# Shaping a nanobody against the helical face of ParE

The binder covers a largely helical face of ParE, a plasmid stabilization protein from Alphaproteobacteria. Aromatic side chains lie in the middle of this surface, with arginines on one side and a run of acidic residues on the other.

Target sequence: MQSHDLTLAAEEDLRGIWRYTYETWGFDQAETYFDRIEACCEAVGRKQAQSRALDGLPDGIRIHRCEHHYIVWLDGDRPIIIAILHERMDFMRRLKDRL

Starting nanobody (VHH): QVQLVESGGGLVQAGGSLRLSCAASGRTSDTVRIGWFRQAQGKEREFVATIFTSDRDTYYTNSVKGRFTISRDDATNTVYLQMNSLKPEDTAIYYCAAKTNSYNLFKFKPSDFDYWGQGTQVTVSS

In silico complex, binder last:
Amino acid sequence: MQSHDLTLAAEEDLRGIWRYTYETWGFDQAETYFDRIEACCEAVGRKQAQSRALDGLPDGIRIHRCEHHYIVWLDGDRPIIIAILHERMDFMRRLKDRL
Amino acid sequence: QVQLVESGGGLVQAGGSLRLSCAASGRTSDTVRIGWFRQAQGKEREFVATIFTSDRDTYYTNSVKGRFTISRDDATNTVYLQMNSLKPEDTAIYYCAAKTNSYNLFKFKPSDFDYWGQGTQVTVSS
């Protein structure tokens, strides 16, 4: 049982990451990278990921860098991951419709 | 509650082709993807190809991409694996498998699939 939840938008982010990696580097790389991202998500749910807030985001929103992506979640007893965004994305634009 | 029956295996020379079939029956409406795995003698069962039932997206392991094609006939609930340019290293028992929930859709290990056929032997002679 997962120690966290993902919104539908965060699930779509994961699917996009896997598909892009598959199309770019093939099946083995997509499997490896996806496993790393999932391990970071589990660490978020277990309160074991280092986290920080960002200016301009609502209180209770935390982020953690995992590989080349940021995991963004609403903190709480059971964290809710709302986005998994590439490190070069504009967070404020990408998150405005999810908050 | 889903039954899977493979057919179409056999003996073929290297460079040849085979078409495997997987007929699905039972409570198939919950099936979100169907795929093929294979197990060579002395090796672990490995992923080959899968097709998603809703958007029909397909994914292949590196060693078969470009040679194998997975497809589905919705009218007959049958999934096919067209195997072209066969090599001796493709020799294995081929298994059809089905996943019936959307949780962890991009997990491709045998433990992630809920229902399995009994397998069909493919032997590629050199």

Nothing here comes from an experiment: the structures are computed, and every effect on binding is a prediction. Residues are numbered sequentially along each chain, without an antibody numbering scheme.

At the outset, the binder's CDR2 meets the target's W18, R19 and Y22, while its framework reaches Y22, F27 and D28. CDR3 extends from the target's R15 across W18 and F34 to D35 and E38. Each candidate carries one or more mutations and is compared with the parent sequence, the best design up to that point.

## 1. F106→L

With F106→L in CDR3, the modelled interface deteriorates. The phenylalanine lies against the target's R15, W18, R19 and F34. Leucine gains L14 but gives up R19, and the binder's D55 also loses its salt bridge to R19. A branched aliphatic group probably fills this site less well than a flat ring.

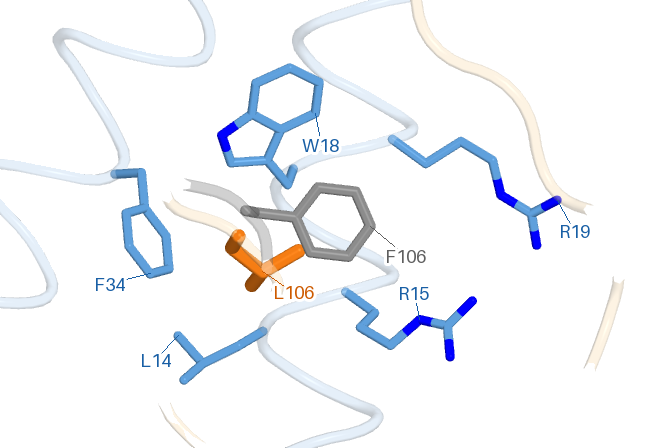
F106→L beside target L14, R15, W18, R19 and F34, with the old side chain gray, the new one orange and target residues blue. Throughout, dashed lines are the polar contacts of just the one model drawn; the description keeps to bonds found in a majority of the models.

## 2. Y59→R

Y59→R in CDR2 makes the binder far less likely to bind, by the model. The tyrosine rests on the target's W18, R19 and Y22 and hydrogen-bonds to R19. With arginine, no reliable pose emerges. Removing a ring while placing positive charge beside R19 is a plausible cause.

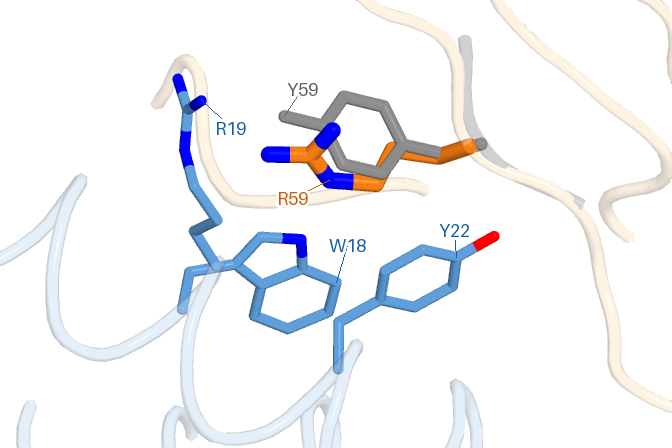
Y59→R with target W18, R19 and Y22.

## 3. R33→K/F108→Y

The modelled interface improves with R33→K/F108→Y, and this becomes the parent sequence. Binder position 33, in CDR1, has no consistent target contact in either form. In CDR3, Y108 keeps the phenylalanine's packing on the target's W18 and F27 but leaves E31. Framework K65 settles against target Y22, while the Y59 hydrogen bond to target R19 and the K109 salt bridge to target D35 disappear. These mixed shifts do not explain the gain, and neither mutation can be credited alone.

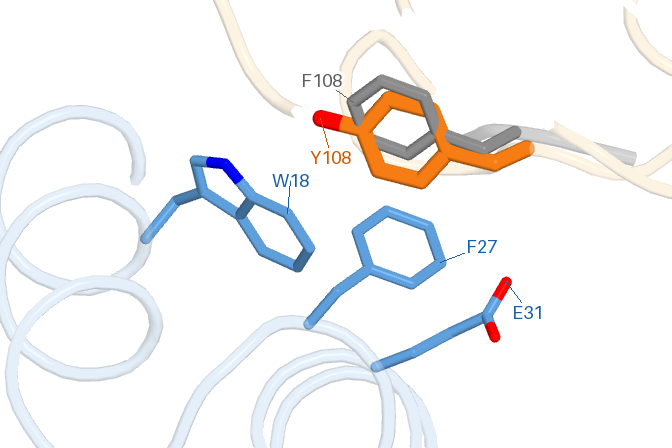
F108→Y with target W18, F27 and E31.

## 4. D57→T/Y59→A

The CDR2 pair D57→T/Y59→A lowers the predicted likelihood of binding. Threonine only grazes the target's R19, where aspartate forms a salt bridge. Alanine still reaches target Y22 but not W18, and the binder's K65 comes away from Y22. Lost charge pairing and lost aromatic surface could both contribute.

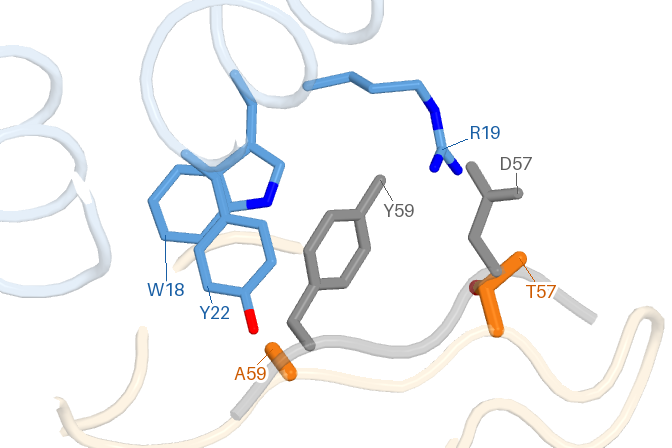
D57→T/Y59→A with target W18, R19 and Y22.

## 5. S102→R

S102→R yields a candidate that is more likely to bind, by the model, and it is carried forward. The CDR3 serine has no lasting contact with the target, whereas arginine reaches E11 and forms a salt bridge. The binder's L105 now packs against E11 too. The new charge sits near the target's R15, but the pairing apparently outweighs that repulsion.

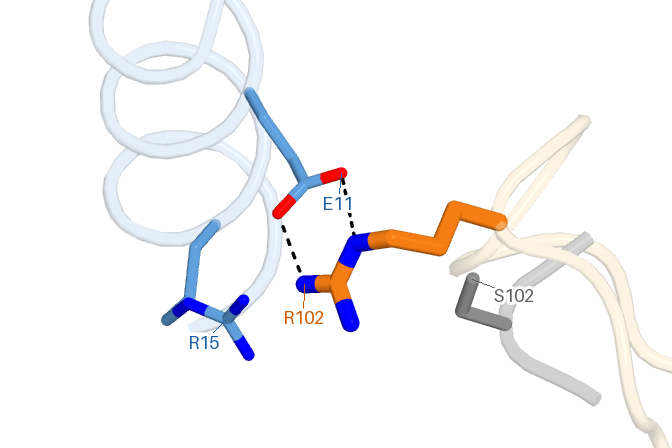
S102→R with target E11 and R15.

## 6. Y103→H/N104→S/L105→N

After Y103→H/N104→S/L105→N in CDR3, the modelled interface deteriorates sharply. In the parent sequence, Y103 packs on the target's Q2, N104 hydrogen-bonds to it, and L105 lies against E11. Now H103 merely brushes E11, S104 brushes E38, and N105 has no stable partner.

The binder's K107 gains a salt bridge to target E38, but R102 loses its bridge to E11 and F106 leaves L14. The loop seems to sit differently, though no single mutation can be blamed.

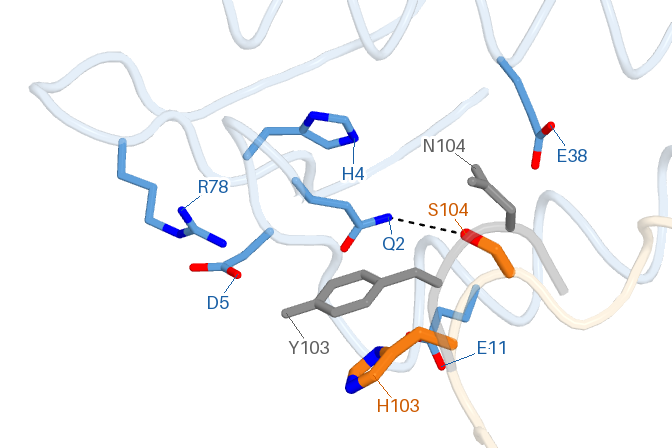
Y103→H/N104→S with nearby target residues including Q2, E11 and E38.

## 7. Y59→N/Y103→L/Y108→L

Binding becomes much less likely, by the model, with Y59→N/Y103→L/Y108→L. In the parent sequence, Y59 covers the target's W18 and Y22, and Y103 touches Q2. Y108 packs on W18 and F27 and by now also hydrogen-bonds to W18. The candidate cannot be placed with confidence, perhaps because it removes rings from both sides of that tryptophan.

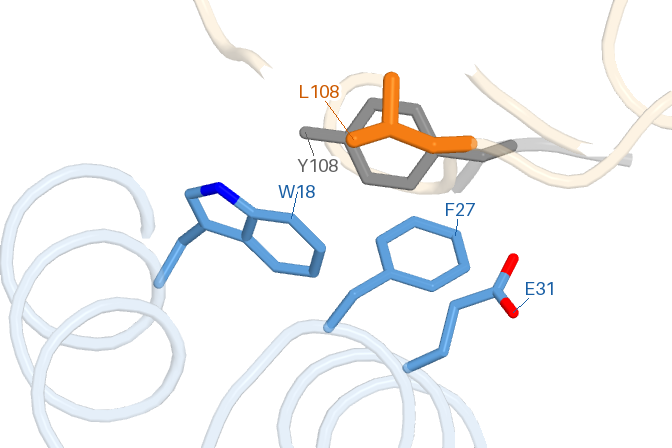
Y108→L with target W18, F27 and E31.

## 8. F52→Y/F106→L

F52→Y/F106→L brings a large deterioration in the modelled interface. In CDR2, F52 has only a glancing contact with the target's R15, and tyrosine makes no persistent one. L106 retains the phenylalanine's neighbours, target L14, R15, W18 and F34. However, binder D55 loses its salt bridge to R19 and L105 leaves E11, even as K107 pairs with E38. The leucine is suspect given candidate 1, but the tyrosine may add to the cost.

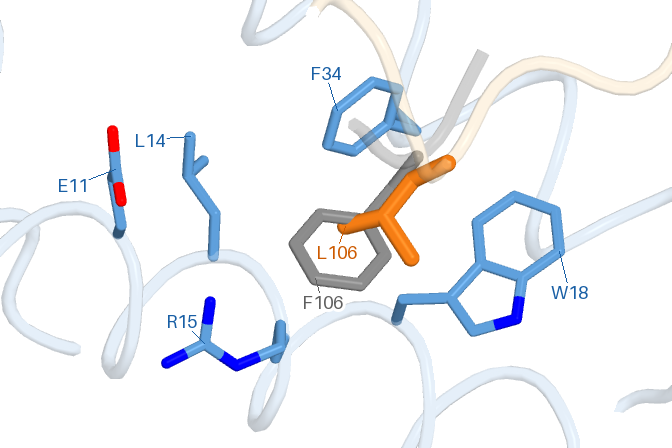
F106→L with target E11, L14, R15, W18 and F34.

## 9. D55→T

D55→T improves the modelled interface and enters the parent sequence. The CDR2 aspartate forms salt bridges with the target's R15 and R19, whereas threonine simply packs against R15. The contacts alone do not account for the gain. Possibly a small neutral group is cheaper to strip of water than a carboxylate, with the binder's D57 still available to pair with R19.

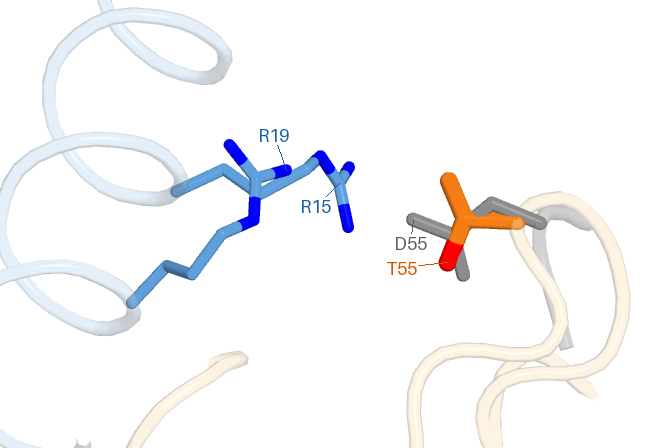
D55→T with target R15 and R19.

## 10. N104→L

N104→L leaves the predicted likelihood of binding essentially unchanged, so the parent sequence keeps asparagine. The hydrogen bond to the target's Q2 gives way to leucine packing on E38. Next door, the binder's Y103 picks up contact with target H4 and a hydrogen bond to E42. This part of CDR3 appears able to trade one arrangement for another.

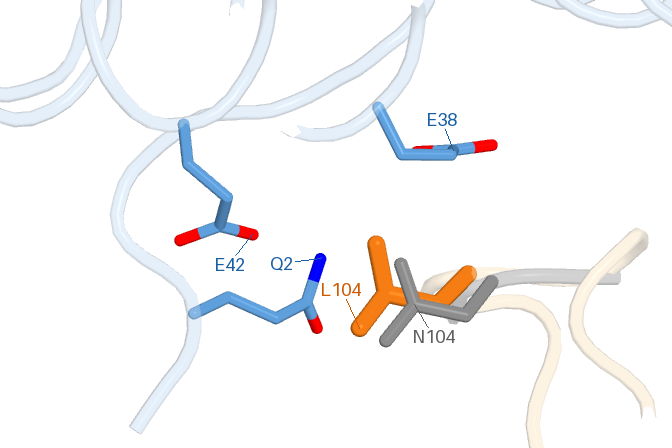
N104→L with target Q2, E38 and E42.

## 11. V32→L/Y103→H/K107→N

With V32→L/Y103→H/K107→N, the binder is more likely to bind, by the model, and all three mutations are kept. Position 32 in CDR1 has no regular target contact before or after. H103 preserves the packing on target Q2 and adds a hydrogen bond to it.

K107 pairs with the target's D35 and packs on E38, whereas asparagine only skims F34, D35 and E38. The binder's K109 takes up the salt bridge to D35, and N104 hydrogen-bonds to E38. Shortening residue 107 may let its neighbours serve the acidic patch, but the credit belongs to the combination.

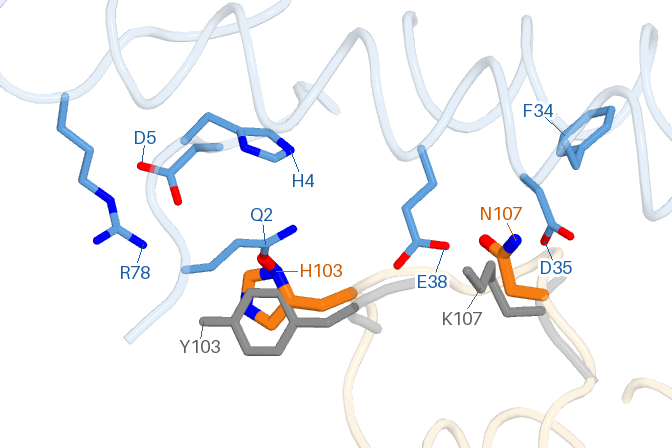
Y103→H/K107→N with nearby target residues including Q2, F34, D35 and E38.

## 12. F106→L

On this parent sequence, F106→L causes the modelled interface to deteriorate severely. Leucine holds the target's L14, R15 and F34 but loses W18. The binder's T55 also leaves R15, and N104 loses both its packing and its hydrogen bond at E38. The ring seems to help seat residues well beyond its own site.

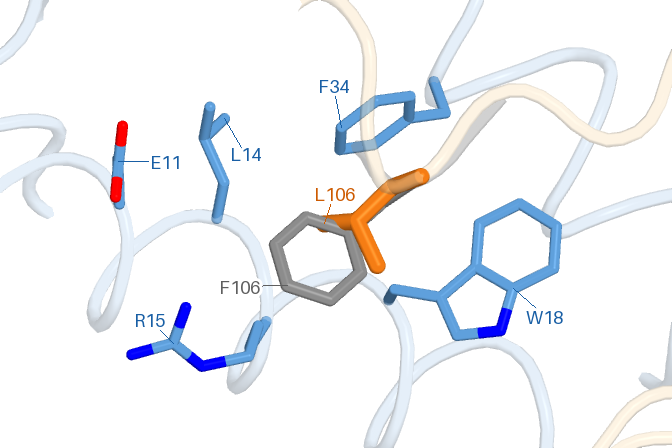
F106→L with target E11, L14, R15, W18 and F34.

## 13. F106→M

The model rates the F106→M candidate as far less likely to bind. Methionine keeps the target's R15, W18 and F34 but misses L14. Binder N107 gains a hydrogen bond to E38, yet T55 leaves R15, L105 leaves E11, and Y108 loses its hydrogen bond to W18. Hydrophobicity alone appears insufficient here, and the ring's breadth and rigidity probably matter.

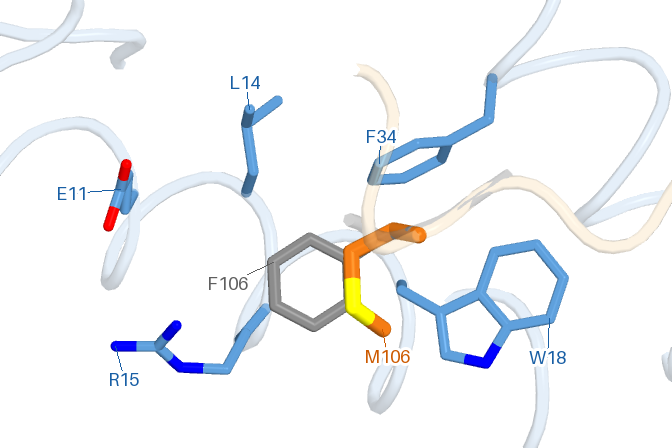
F106→M with target E11, L14, R15, W18 and F34.

## 14. Y59→W

Y59→W produces little change in the modelled interface, and tyrosine stays. Tryptophan covers the target's W18 and Y22 as before and extends to R19, while the binder's Y108 loses its hydrogen bond to W18. Alongside the earlier substitutions, this suggests that position 59 needs an aromatic face, with no advantage in a larger one.

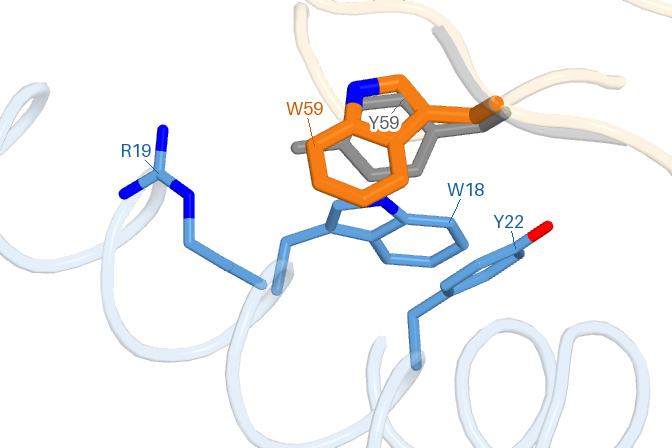
Y59→W with target W18, R19 and Y22.

## 15. H103→Y/F106→Y/N107→S

The H103→Y/F106→Y/N107→S candidate is less likely to bind, by the model. Y103 packs on the target's Q2 without histidine's hydrogen bond. Y106 keeps the phenylalanine's partners, and S107 retains only a faint contact with target E38. The binder's D57 switches from R19 to R15, Y59 gains packing on R19, and L105 leaves E11. The added hydroxyl at 106 may be unwelcome, but its effect cannot be separated from the other changes.

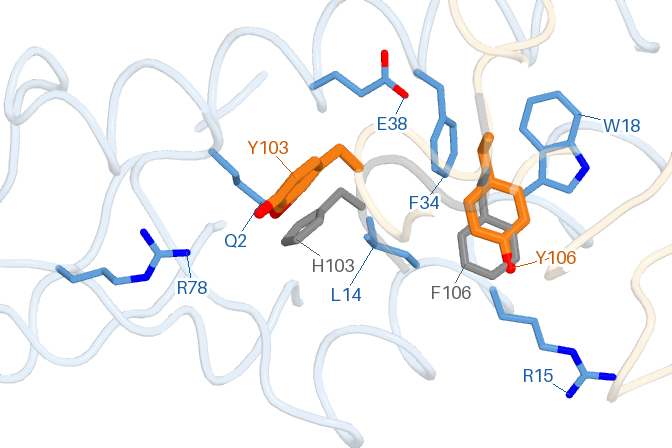
H103→Y/F106→Y with nearby target residues including Q2, L14, R15, W18 and F34.

## 16. N107→R

N107→R makes the modelled interface much worse. Where asparagine scarcely touches the target, arginine forms salt bridges with E31, D35 and E38, hydrogen-bonds to the backbone of E31 and F34, and packs on F34 and D35. Binder D57 also gains a salt bridge to R15.

Against this, the binder's N104 loses packing on E38, L105 leaves E11, and Y108 loses its hydrogen bond to W18. The arginine may win its contacts by pulling CDR3 out of register, a reminder to judge the whole loop.

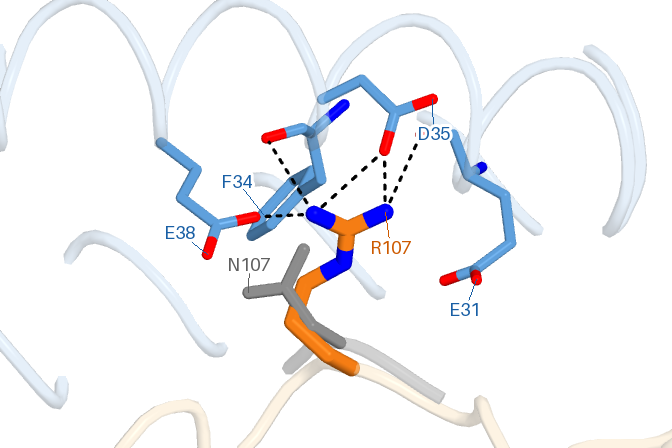
N107→R with target E31, F34, D35 and E38.

## 17. Y59→R/N104→K/F106→V

The predicted likelihood of binding falls steeply with Y59→R/N104→K/F106→V. The parent sequence has Y59 on the target's W18 and Y22, N104 on E38, and F106 among L14, R15, W18 and F34. The candidate has no dependable pose. Y59→R did the same on its own earlier, so little can be learned about the lysine or valine.

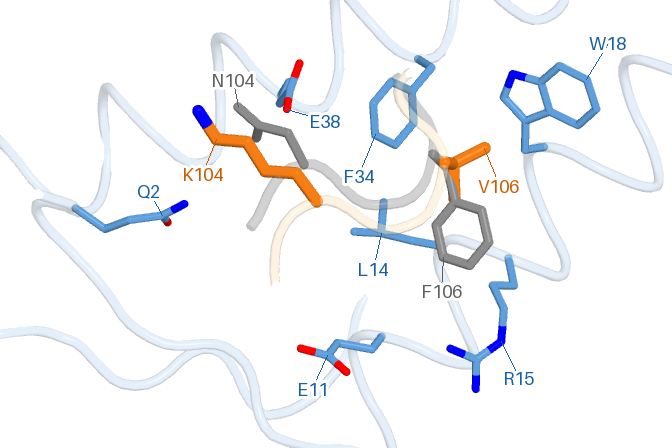
N104→K/F106→V with nearby target residues including L14, R15, W18, F34 and E38.

## The final design

The best design is candidate 11, carrying V32→L/R33→K/D55→T/S102→R/Y103→H/K107→N/F108→Y. By the model it is far more likely to bind than the starting nanobody, and its interface is predicted with confidence.

Final sequence: QVQLVESGGGLVQAGGSLRLSCAASGRTSDTLKIGWFRQAQGKEREFVATIFTSTRDTYYTNSVKGRFTISRDDATNTVYLQMNSLKPEDTAIYYCAAKTNRHNLFNYKPSDFDYWGQGTQVTVSS

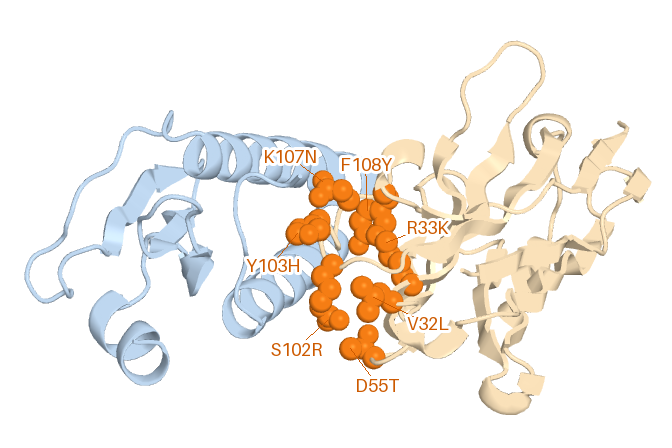
The whole final complex, with the target pale blue, the binder pale orange and side chains that differ from the start as orange spheres.

## What this target wants from a binder

The predictions favor aromatic side chains around the target's W18. Binder position 106 does best as phenylalanine, set among L14, R15, W18 and F34. Position 59 accepts tyrosine or tryptophan against W18 and Y22. Y108 covers W18 and F27, although its advantage over phenylalanine is never isolated. The framework extends this patch, with F47 on target F27, Y60 and K65 at Y22, and N62 hydrogen-bonding to F27 and D28.

Around that core, the model favors selectively placed charge: arginine at binder position 102 for target E11, and neutral threonine at 55 against R15. The best design also keeps D57 paired with target R19, K109 with E31 and D35, and L105 packed on E11. It uses histidine at 103 for target Q2 and a modest asparagine at 107, while 104 tolerates asparagine or leucine.

The predictions argue against leucine or methionine at 106, arginine at 59 or 107, and reworking 103 to 105 all at once. Extra salt bridges are not expected to help when they come at the expense of the surrounding loop's fit.